# Side-chain replacements in a minibinder against a ComF family protein

The target was a ComF family protein from Paenibacillaceae.

Target sequence: MKDWLGRFKYRGDERLQLLFSGMFVSLFHRFLANQQWRAKDITLLTYVPLSSQRLEERGFNQAELFARGLGAAFRLPVVPLLERTRHTGKQSYKTREERIHDLRGVFVAEPSVVERLAADHHHIIIVDDVYTTGSTMNECARVIKEATPRSRVFSLTWAR

Starting binder: QAHIFLIREYDENYVNPRYYILVDHGGETHWFILHKRVPKVNPEKLEEKQEEVQEEVEELADELEEAAEEGEDFSEIEEKIKKLSNQ

Predicted complex (target, then binder):
Amino acid sequence: MKDWLGRFKYRGDERLQLLFSGMFVSLFHRFLANQQWRAKDITLLTYVPLSSQRLEERGFNQAELFARGLGAAFRLPVVPLLERTRHTGKQSYKTREERIHDLRGVFVAEPSVVERLAADHHHIIIVDDVYTTGSTMNECARVIKEATPRSRVFSLTWAR
Amino acid sequence: QAHIFLIREYDENYVNPRYYILVDHGGETHWFILHKRVPKVNPEKLEEKQEEVQEEVEELADELEEAAEEGEDFSEIEEKIKKLSNQ
């Protein structure tokens, strides 16, 4: 646990995190207004999980930090609804079709969270960062929709 | 400096998400909506079409960023988005 705290104490990174979190808060205000929703209409925030390899290399998950920033600002629960399995594609030179096939089975919805959501209607927001591909995001959303078919799923991505 | 955000809305009726492209530049916000209907096809071909749409969205994001940085309006890009949504 202290290992992770030490990794997150980068001065330059900390200032960038605050700036980017503020931008996500502003985006979220506009999103809610566009949907004519209040923050309480959102059931939970989640995020795209990093692989264990990438987490060890970076020491933190940027999407998780953005999601937790939104959760703090809007008093929304931030839940690790998605987990990566150990079955990941390793080849950067695969075709698009091969990349999509490699993504199947990479993500699972956390069973205990799915059980708590029951078969009710929910608004679920997946927060992401600049590094996630669209195919990865679509697969995350697919997994959540399969686990909670009555939910509406949105993703929020900082693209540029 | 311009910032581009993407919002994807997934629902039961469409396998391709509705894309909201938000451009934040100079204290102003601009919204664009891209939603292409994809015919019902086998799951593998559906995923290929989803990826094609995502690539189009990434190209639009690049174009919007460049136009914003150069002080150009978004009229031509907005027309392109409308045409893509009508396909």
């Amino acid at each position: 646990m202290k290992d992770w705290l030490g990794r997150f104490k980068y001065r330059g990174d900390e200032r960038l995190q605050l700036l980017f979190s503020g931008m996500f808060v502003s985006l979220f205000h506009r999103f809610l207004a566009n949907q004519q929703w209040r923050a309480k209409d959102i059931t939970l925030l989640t995020y795209v999980p990093l692989s264990s390899q990438r987490l060890e290399e970076r020491g933190f998950n940027q999407a998780e930090l953005f999601a937790r920033g939104l959760g703090a600002a809007f008093r929304l629960p931030v839940v690790p609804l998605l987990e990566r399995t150990r079955h990941t594609g390793k080849q950067s030179y695969k075709t698009r079709e091969e990349r999509i096939h490699d993504l199947r089975g990479v993500f699972v919805a956390e069973p205990s969270v799915v059980e708590r959501l029951a078969a009710d209607h929910h608004h679920i927001i997946i927060v992401d960062d600049v590094y996630t591909t669209g195919s990865t995001m679509n697969e995350c959303a697919r997994v959540i929709k399969e686990a909670t078919p009555r939910s509406r799923v949105f993703s929020l991505t900082w693209a540029r | 400096q311009a910032h581009i955000f993407l919002i994807r809305e997934y629902d039961e009726n469409y396998v391709n998400p509705r894309y909201y492209i938000l451009v934040d530049h100079g204290g102003e916000t601009h919204w664009f909506i891209l939603h292409k209907r994809v015919p019902k096809v086998n799951p593998e071909k559906l995923e290929e079409k989803q990826e094609e749409v995502q690539e189009e969205v990434e190209e639009l994001a690049d174009e919007l960023e460049e136009a914003a940085e150069e002080g150009e309006d978004f009229s031509e890009i907005e027309e392109k988005i409308k045409k893509l949504s009508n396909q």

Every structure and every effect on binding reported here came from computation, not experiment.

## The binder's strands and the adjoining loop

The predicted outcome for Tyr10→Trp, compared with the starting binder, was a loss. On the binder's first strand, Tyr10 had hydrogen-bonded to target Asn138 and rested against Ala141 and Val153. Tryptophan touched more of the target but gave up that bond, suggesting that extra bulk was a poor substitute. The starting binder remained the working design.

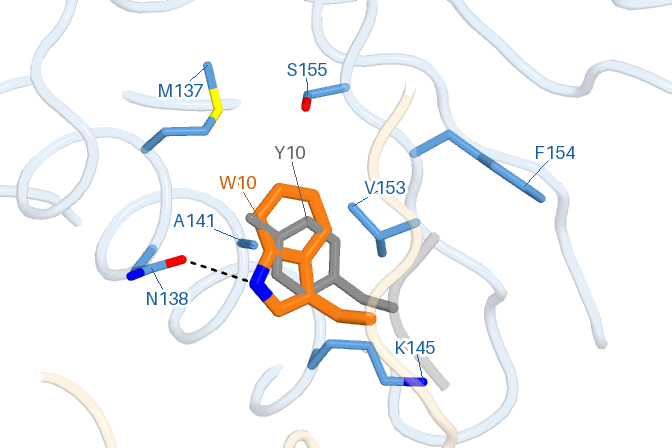
Tyr10→Trp, with the old side chain in gray, the new in orange and target residues, including Asn138, Ala141 and Val153, in blue. Here and below, any dashes link polar atoms that lie close in one sampled model; a bond that most other predictions lack is treated as absent in the text.

For Tyr19→Ser, modelled binding fell below that of the working design. Tyr19, on the second strand, had only grazed target Asn138, and serine made no lasting contact. The cost may have been indirect, since binder Arg8 lost hydrogen bonds to target Ser155 and Thr157.

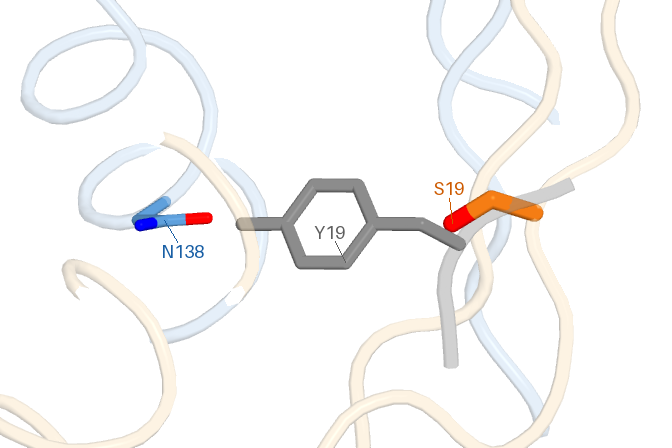
Tyr19→Ser beside target Asn138.

Once Glu12→Ala was introduced, the computed interaction weakened. This loop glutamate had brushed target Lys145 and Pro149, while alanine brushed only Lys145. Removing a negative charge near the lysine may have mattered, and binder Arg8 again lost hydrogen bonds.

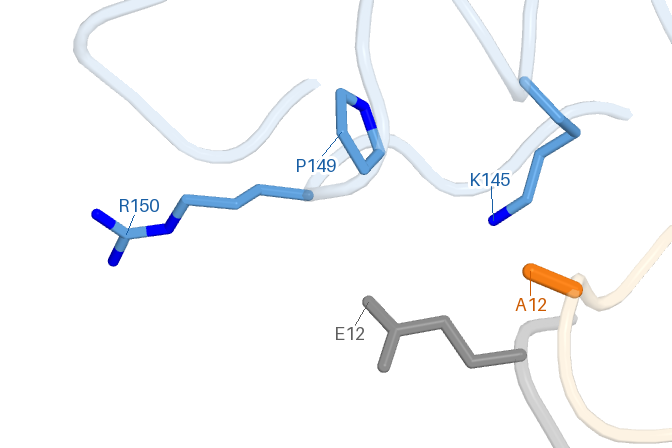
Glu12→Ala near target Lys145, Pro149 and Arg150.

Given Glu12→Asp, binding was expected to be essentially unaltered. Aspartate kept the charge and formed a salt bridge with target Lys145. Together with the alanine result, this suggested that an acid of either length suited the position. The candidate was not adopted.

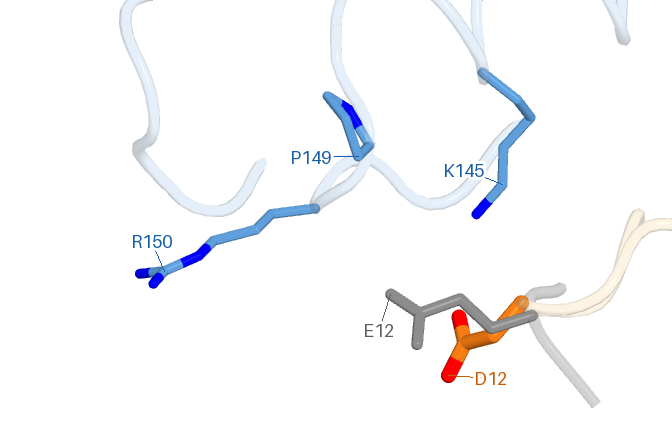
Glu12→Asp near target Lys145, Pro149 and Arg150.

Tyr10→Gly read as no real difference in predicted affinity. Glycine kept only a faint contact with target Val153, but the binder shifted, its His3 hydrogen-bonding to target Trp158 and its Ile7 reaching target Leu27. The rearrangement may have offset the missing ring. The working design kept tyrosine.

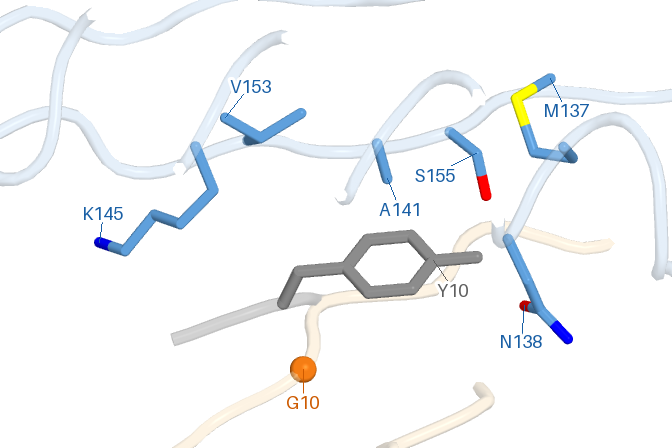
Tyr10→Gly with target Asn138, Ala141 and Val153.

With Glu9→Arg, binding was predicted to be comparable. On the first strand, Glu9 had formed a salt bridge with target Arg152 and lain against Phe154. Arginine kept the Phe154 contact and placed a like charge near Arg152, perhaps compensating through a new hydrogen bond to target Gln35. Glutamate stayed.

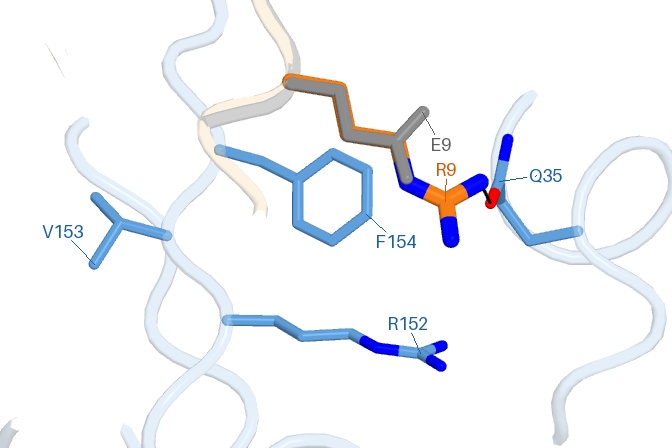
Glu9→Arg among target Gln35, Arg152 and Phe154.

The computed outcome for Glu9→Leu, against the working design, was a loss. Leucine still lay against target Phe154, but lost the salt bridge and made no polar contact of its own. The position seemed to favor side chains able to find a polar partner, as glutamate and arginine had.

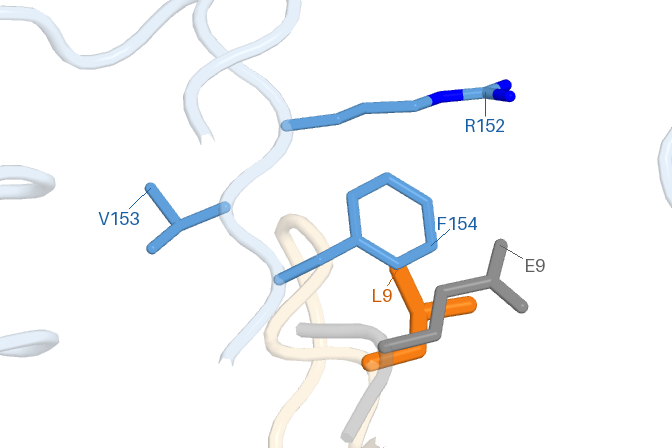
Glu9→Leu beside target Arg152 and Phe154.

## The helix facing target Arg96

For Glu55→Tyr, modelled binding was on a par with the working design, which stayed as it was. Glu55, on the binder's first helix, had formed a salt bridge with target Arg96, whereas tyrosine found no stable partner. That bridge was apparently dispensable, or was offset by new contacts such as binder Tyr14 against target Lys145.

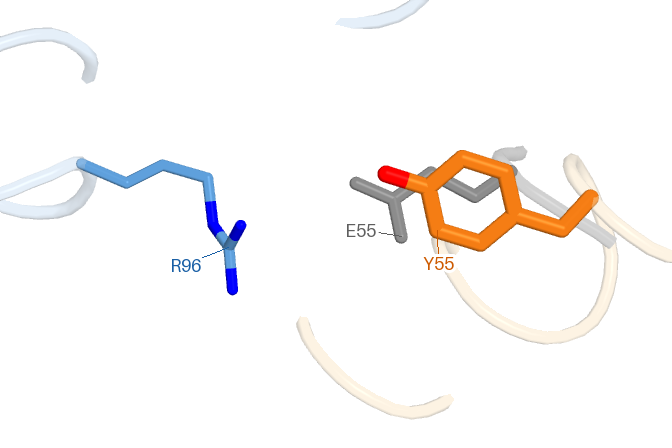
Glu55→Tyr near target Arg96.

Once Glu52→Asp was made, the predicted interaction weakened. Glu52 had also paired with target Arg96. Aspartate, one methylene shorter, kept the charge but lost the contact, so reach probably mattered here.

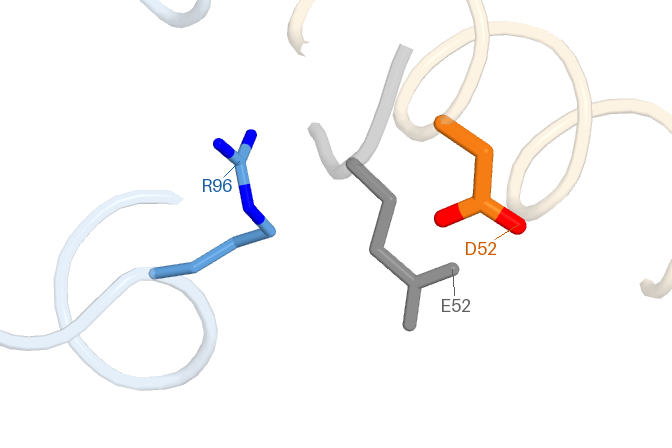
Glu52→Asp near target Arg96.

Given Glu51→Met, expected binding was about the same. Glu51 had lain against target Arg96 and formed a salt bridge with Arg99. Methionine kept the Arg96 contact and exchanged the bridge for nonpolar contact with target Ile100, seemingly an even trade. It was not carried forward.

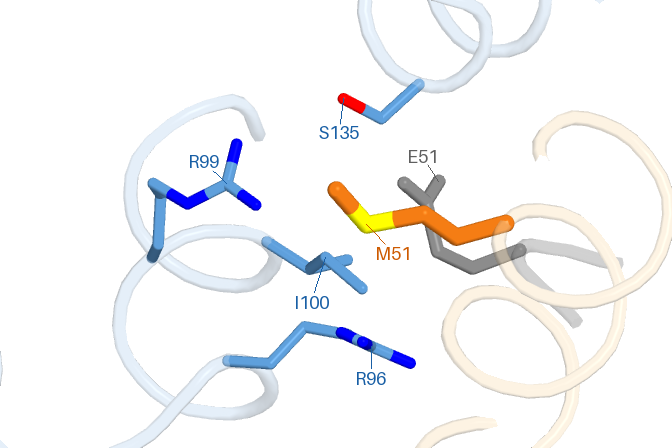
Glu51→Met among target Arg96, Arg99 and Ile100.

## Around target Lys145, Gln35 and Asn138

Asp11→Glu read as a gain in predicted affinity. In the binder's loop, Asp11 had only skimmed target Lys145, and glutamate held no persistent contact, so local contacts did not explain the gain. Elsewhere, binder Ile7 gained contact with target Leu27 as binder Leu22 lost it. This candidate became the working design.

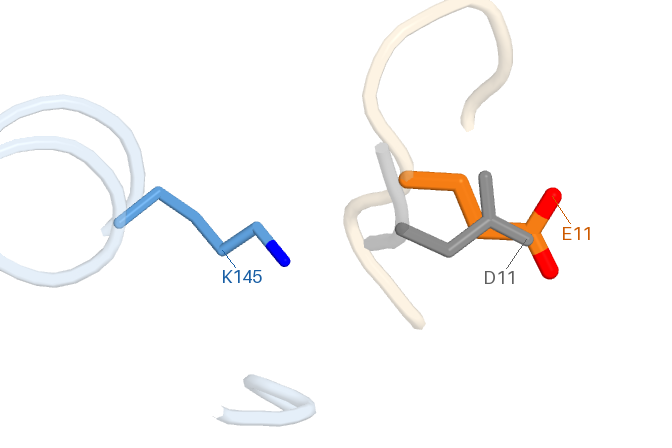
Asp11→Glu near target Lys145.

With Arg18→Asn, binding was predicted to be far poorer than for the new working design. From the second strand, Arg18 had hydrogen-bonded to target Gln35, which the shorter asparagine presumably could not reach. Binder Tyr10 and Glu47 also lost packing against target Val153 and Ser135, respectively, so the large drop may have reflected more than that bond.

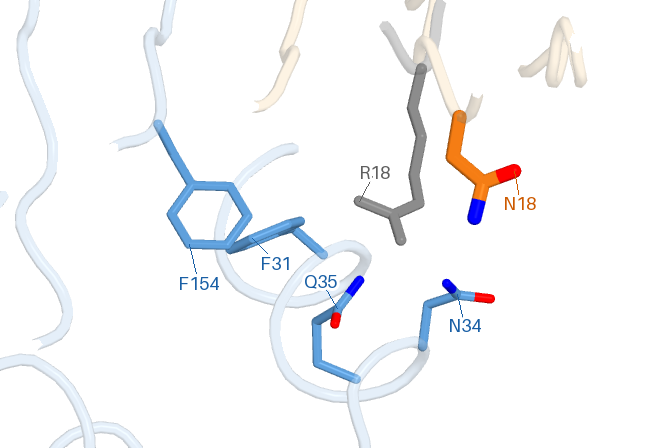
Arg18→Asn with target Phe31, Asn34, Gln35 and Phe154.

The modelled outcome for Tyr10→Phe, relative to the working design, was a loss. Phenylalanine kept the backbone pairing with target Val153 and packed broadly, but lacked the hydroxyl and lost the hydrogen bonds to target Asn138 and Ser155. As with tryptophan, a ring without those polar links appeared to fit less well.

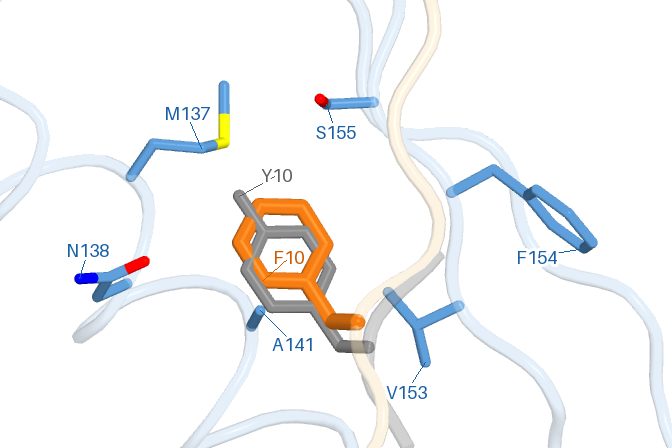
Tyr10→Phe among target Asn138, Val153 and Ser155.

For Gln50→Arg, computed binding was level with the working design. Gln50, on the first helix, had hydrogen-bonded to target Asn138, while arginine merely grazed Gly134. Binder Arg8 picked up a bond to Asn138, possibly covering the loss. Glutamine was retained.

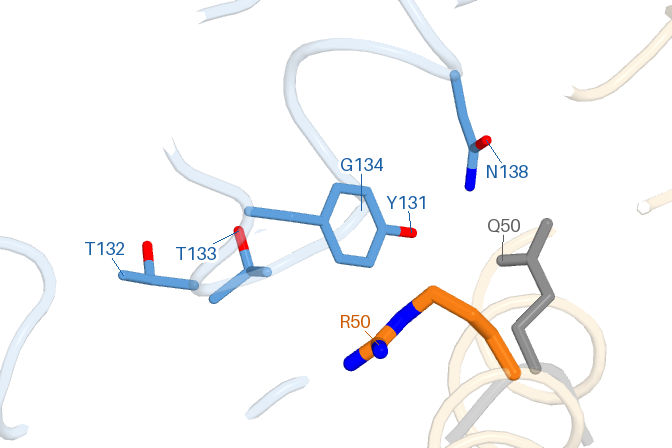
Gln50→Arg near target Gly134 and Asn138.

## The strands facing target Ser155 and Met23

Once Arg8→Gln was introduced, the predicted interaction strengthened. In the working design, this first-strand arginine had held only a backbone pairing with target Ser155. Glutamine kept it and added another hydrogen bond to that residue. Binder Phe5 also gained contact with target Phe24, and binder Glu47 a salt bridge with target Arg96. A smaller, neutral side chain may have let the interface settle better. The replacement joined Glu11 in the working design.

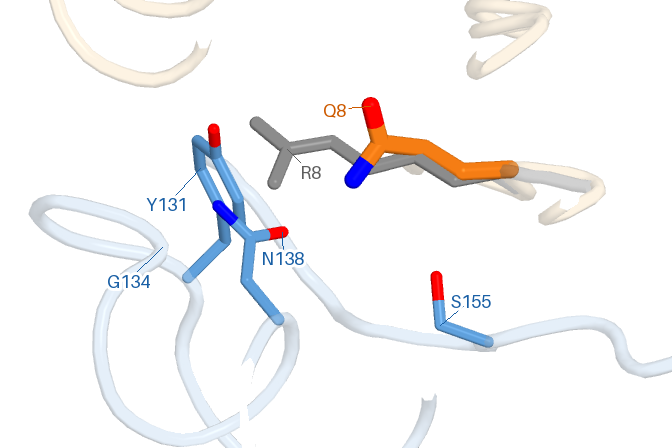
Arg8→Gln with target Tyr131, Asn138 and Ser155.

Leu22→Phe read as no real change in computed affinity. On the second strand, Leu22 had touched target Met23, whereas phenylalanine made no consistent contact. That packing was perhaps minor, or balanced by a new salt bridge between binder Glu65 and target Arg160. Leucine stayed.

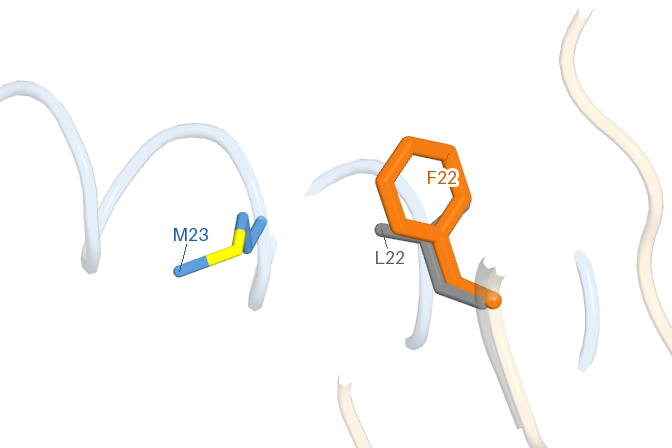
Leu22→Phe beside target Met23.

## The whole interface

The best design was Asp11→Glu + Arg8→Gln. It was predicted to bind far better than the starting binder, and its interface was modelled with confidence.

Final binder: QAHIFLIQEYEENYVNPRYYILVDHGGETHWFILHKRVPKVNPEKLEEKQEEVQEEVEELADELEEAAEEGEDFSEIEEKIKKLSNQ

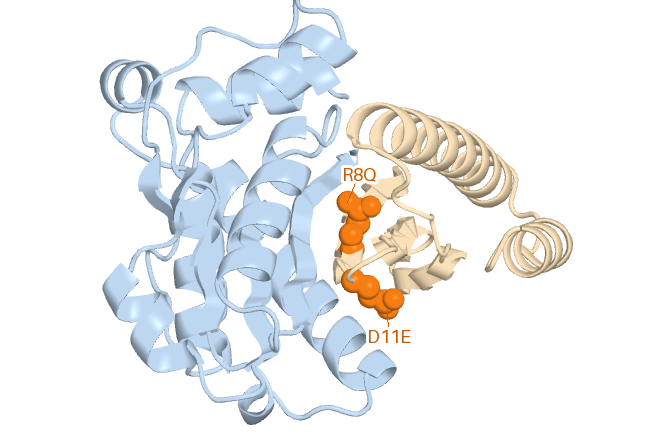
The final complex, with the target in pale blue, the binder in pale orange and the side chains from Asp11→Glu + Arg8→Gln as orange spheres.

The predictions favored a binder strand whose residues 4, 6, 8 and 10 paired backbone to backbone with the target strand from Val153 to Arg160. Hydrophobic binder residues Phe5, Ile7, Tyr20 and Trp31 covered the surface around target Leu27, while binder Glu47, Glu48 and Glu51 met target Arg96. Of these hydrophobic and acidic side chains, only Glu51 was varied, and it tolerated methionine.

At the other binder positions tested, the predictions favored glutamine at 8, a side chain with a polar partner at 9, tyrosine over the other aromatics tried at 10, glutamate at 11 and an acid at 12. They also favored keeping Tyr19, Glu52 and especially Arg18, while positions 22, 50 and 55 tolerated the replacements tried. They disfavored shortening residues 18, 19 or 52, and trading polar contacts at 9 or 10 for nonpolar packing alone.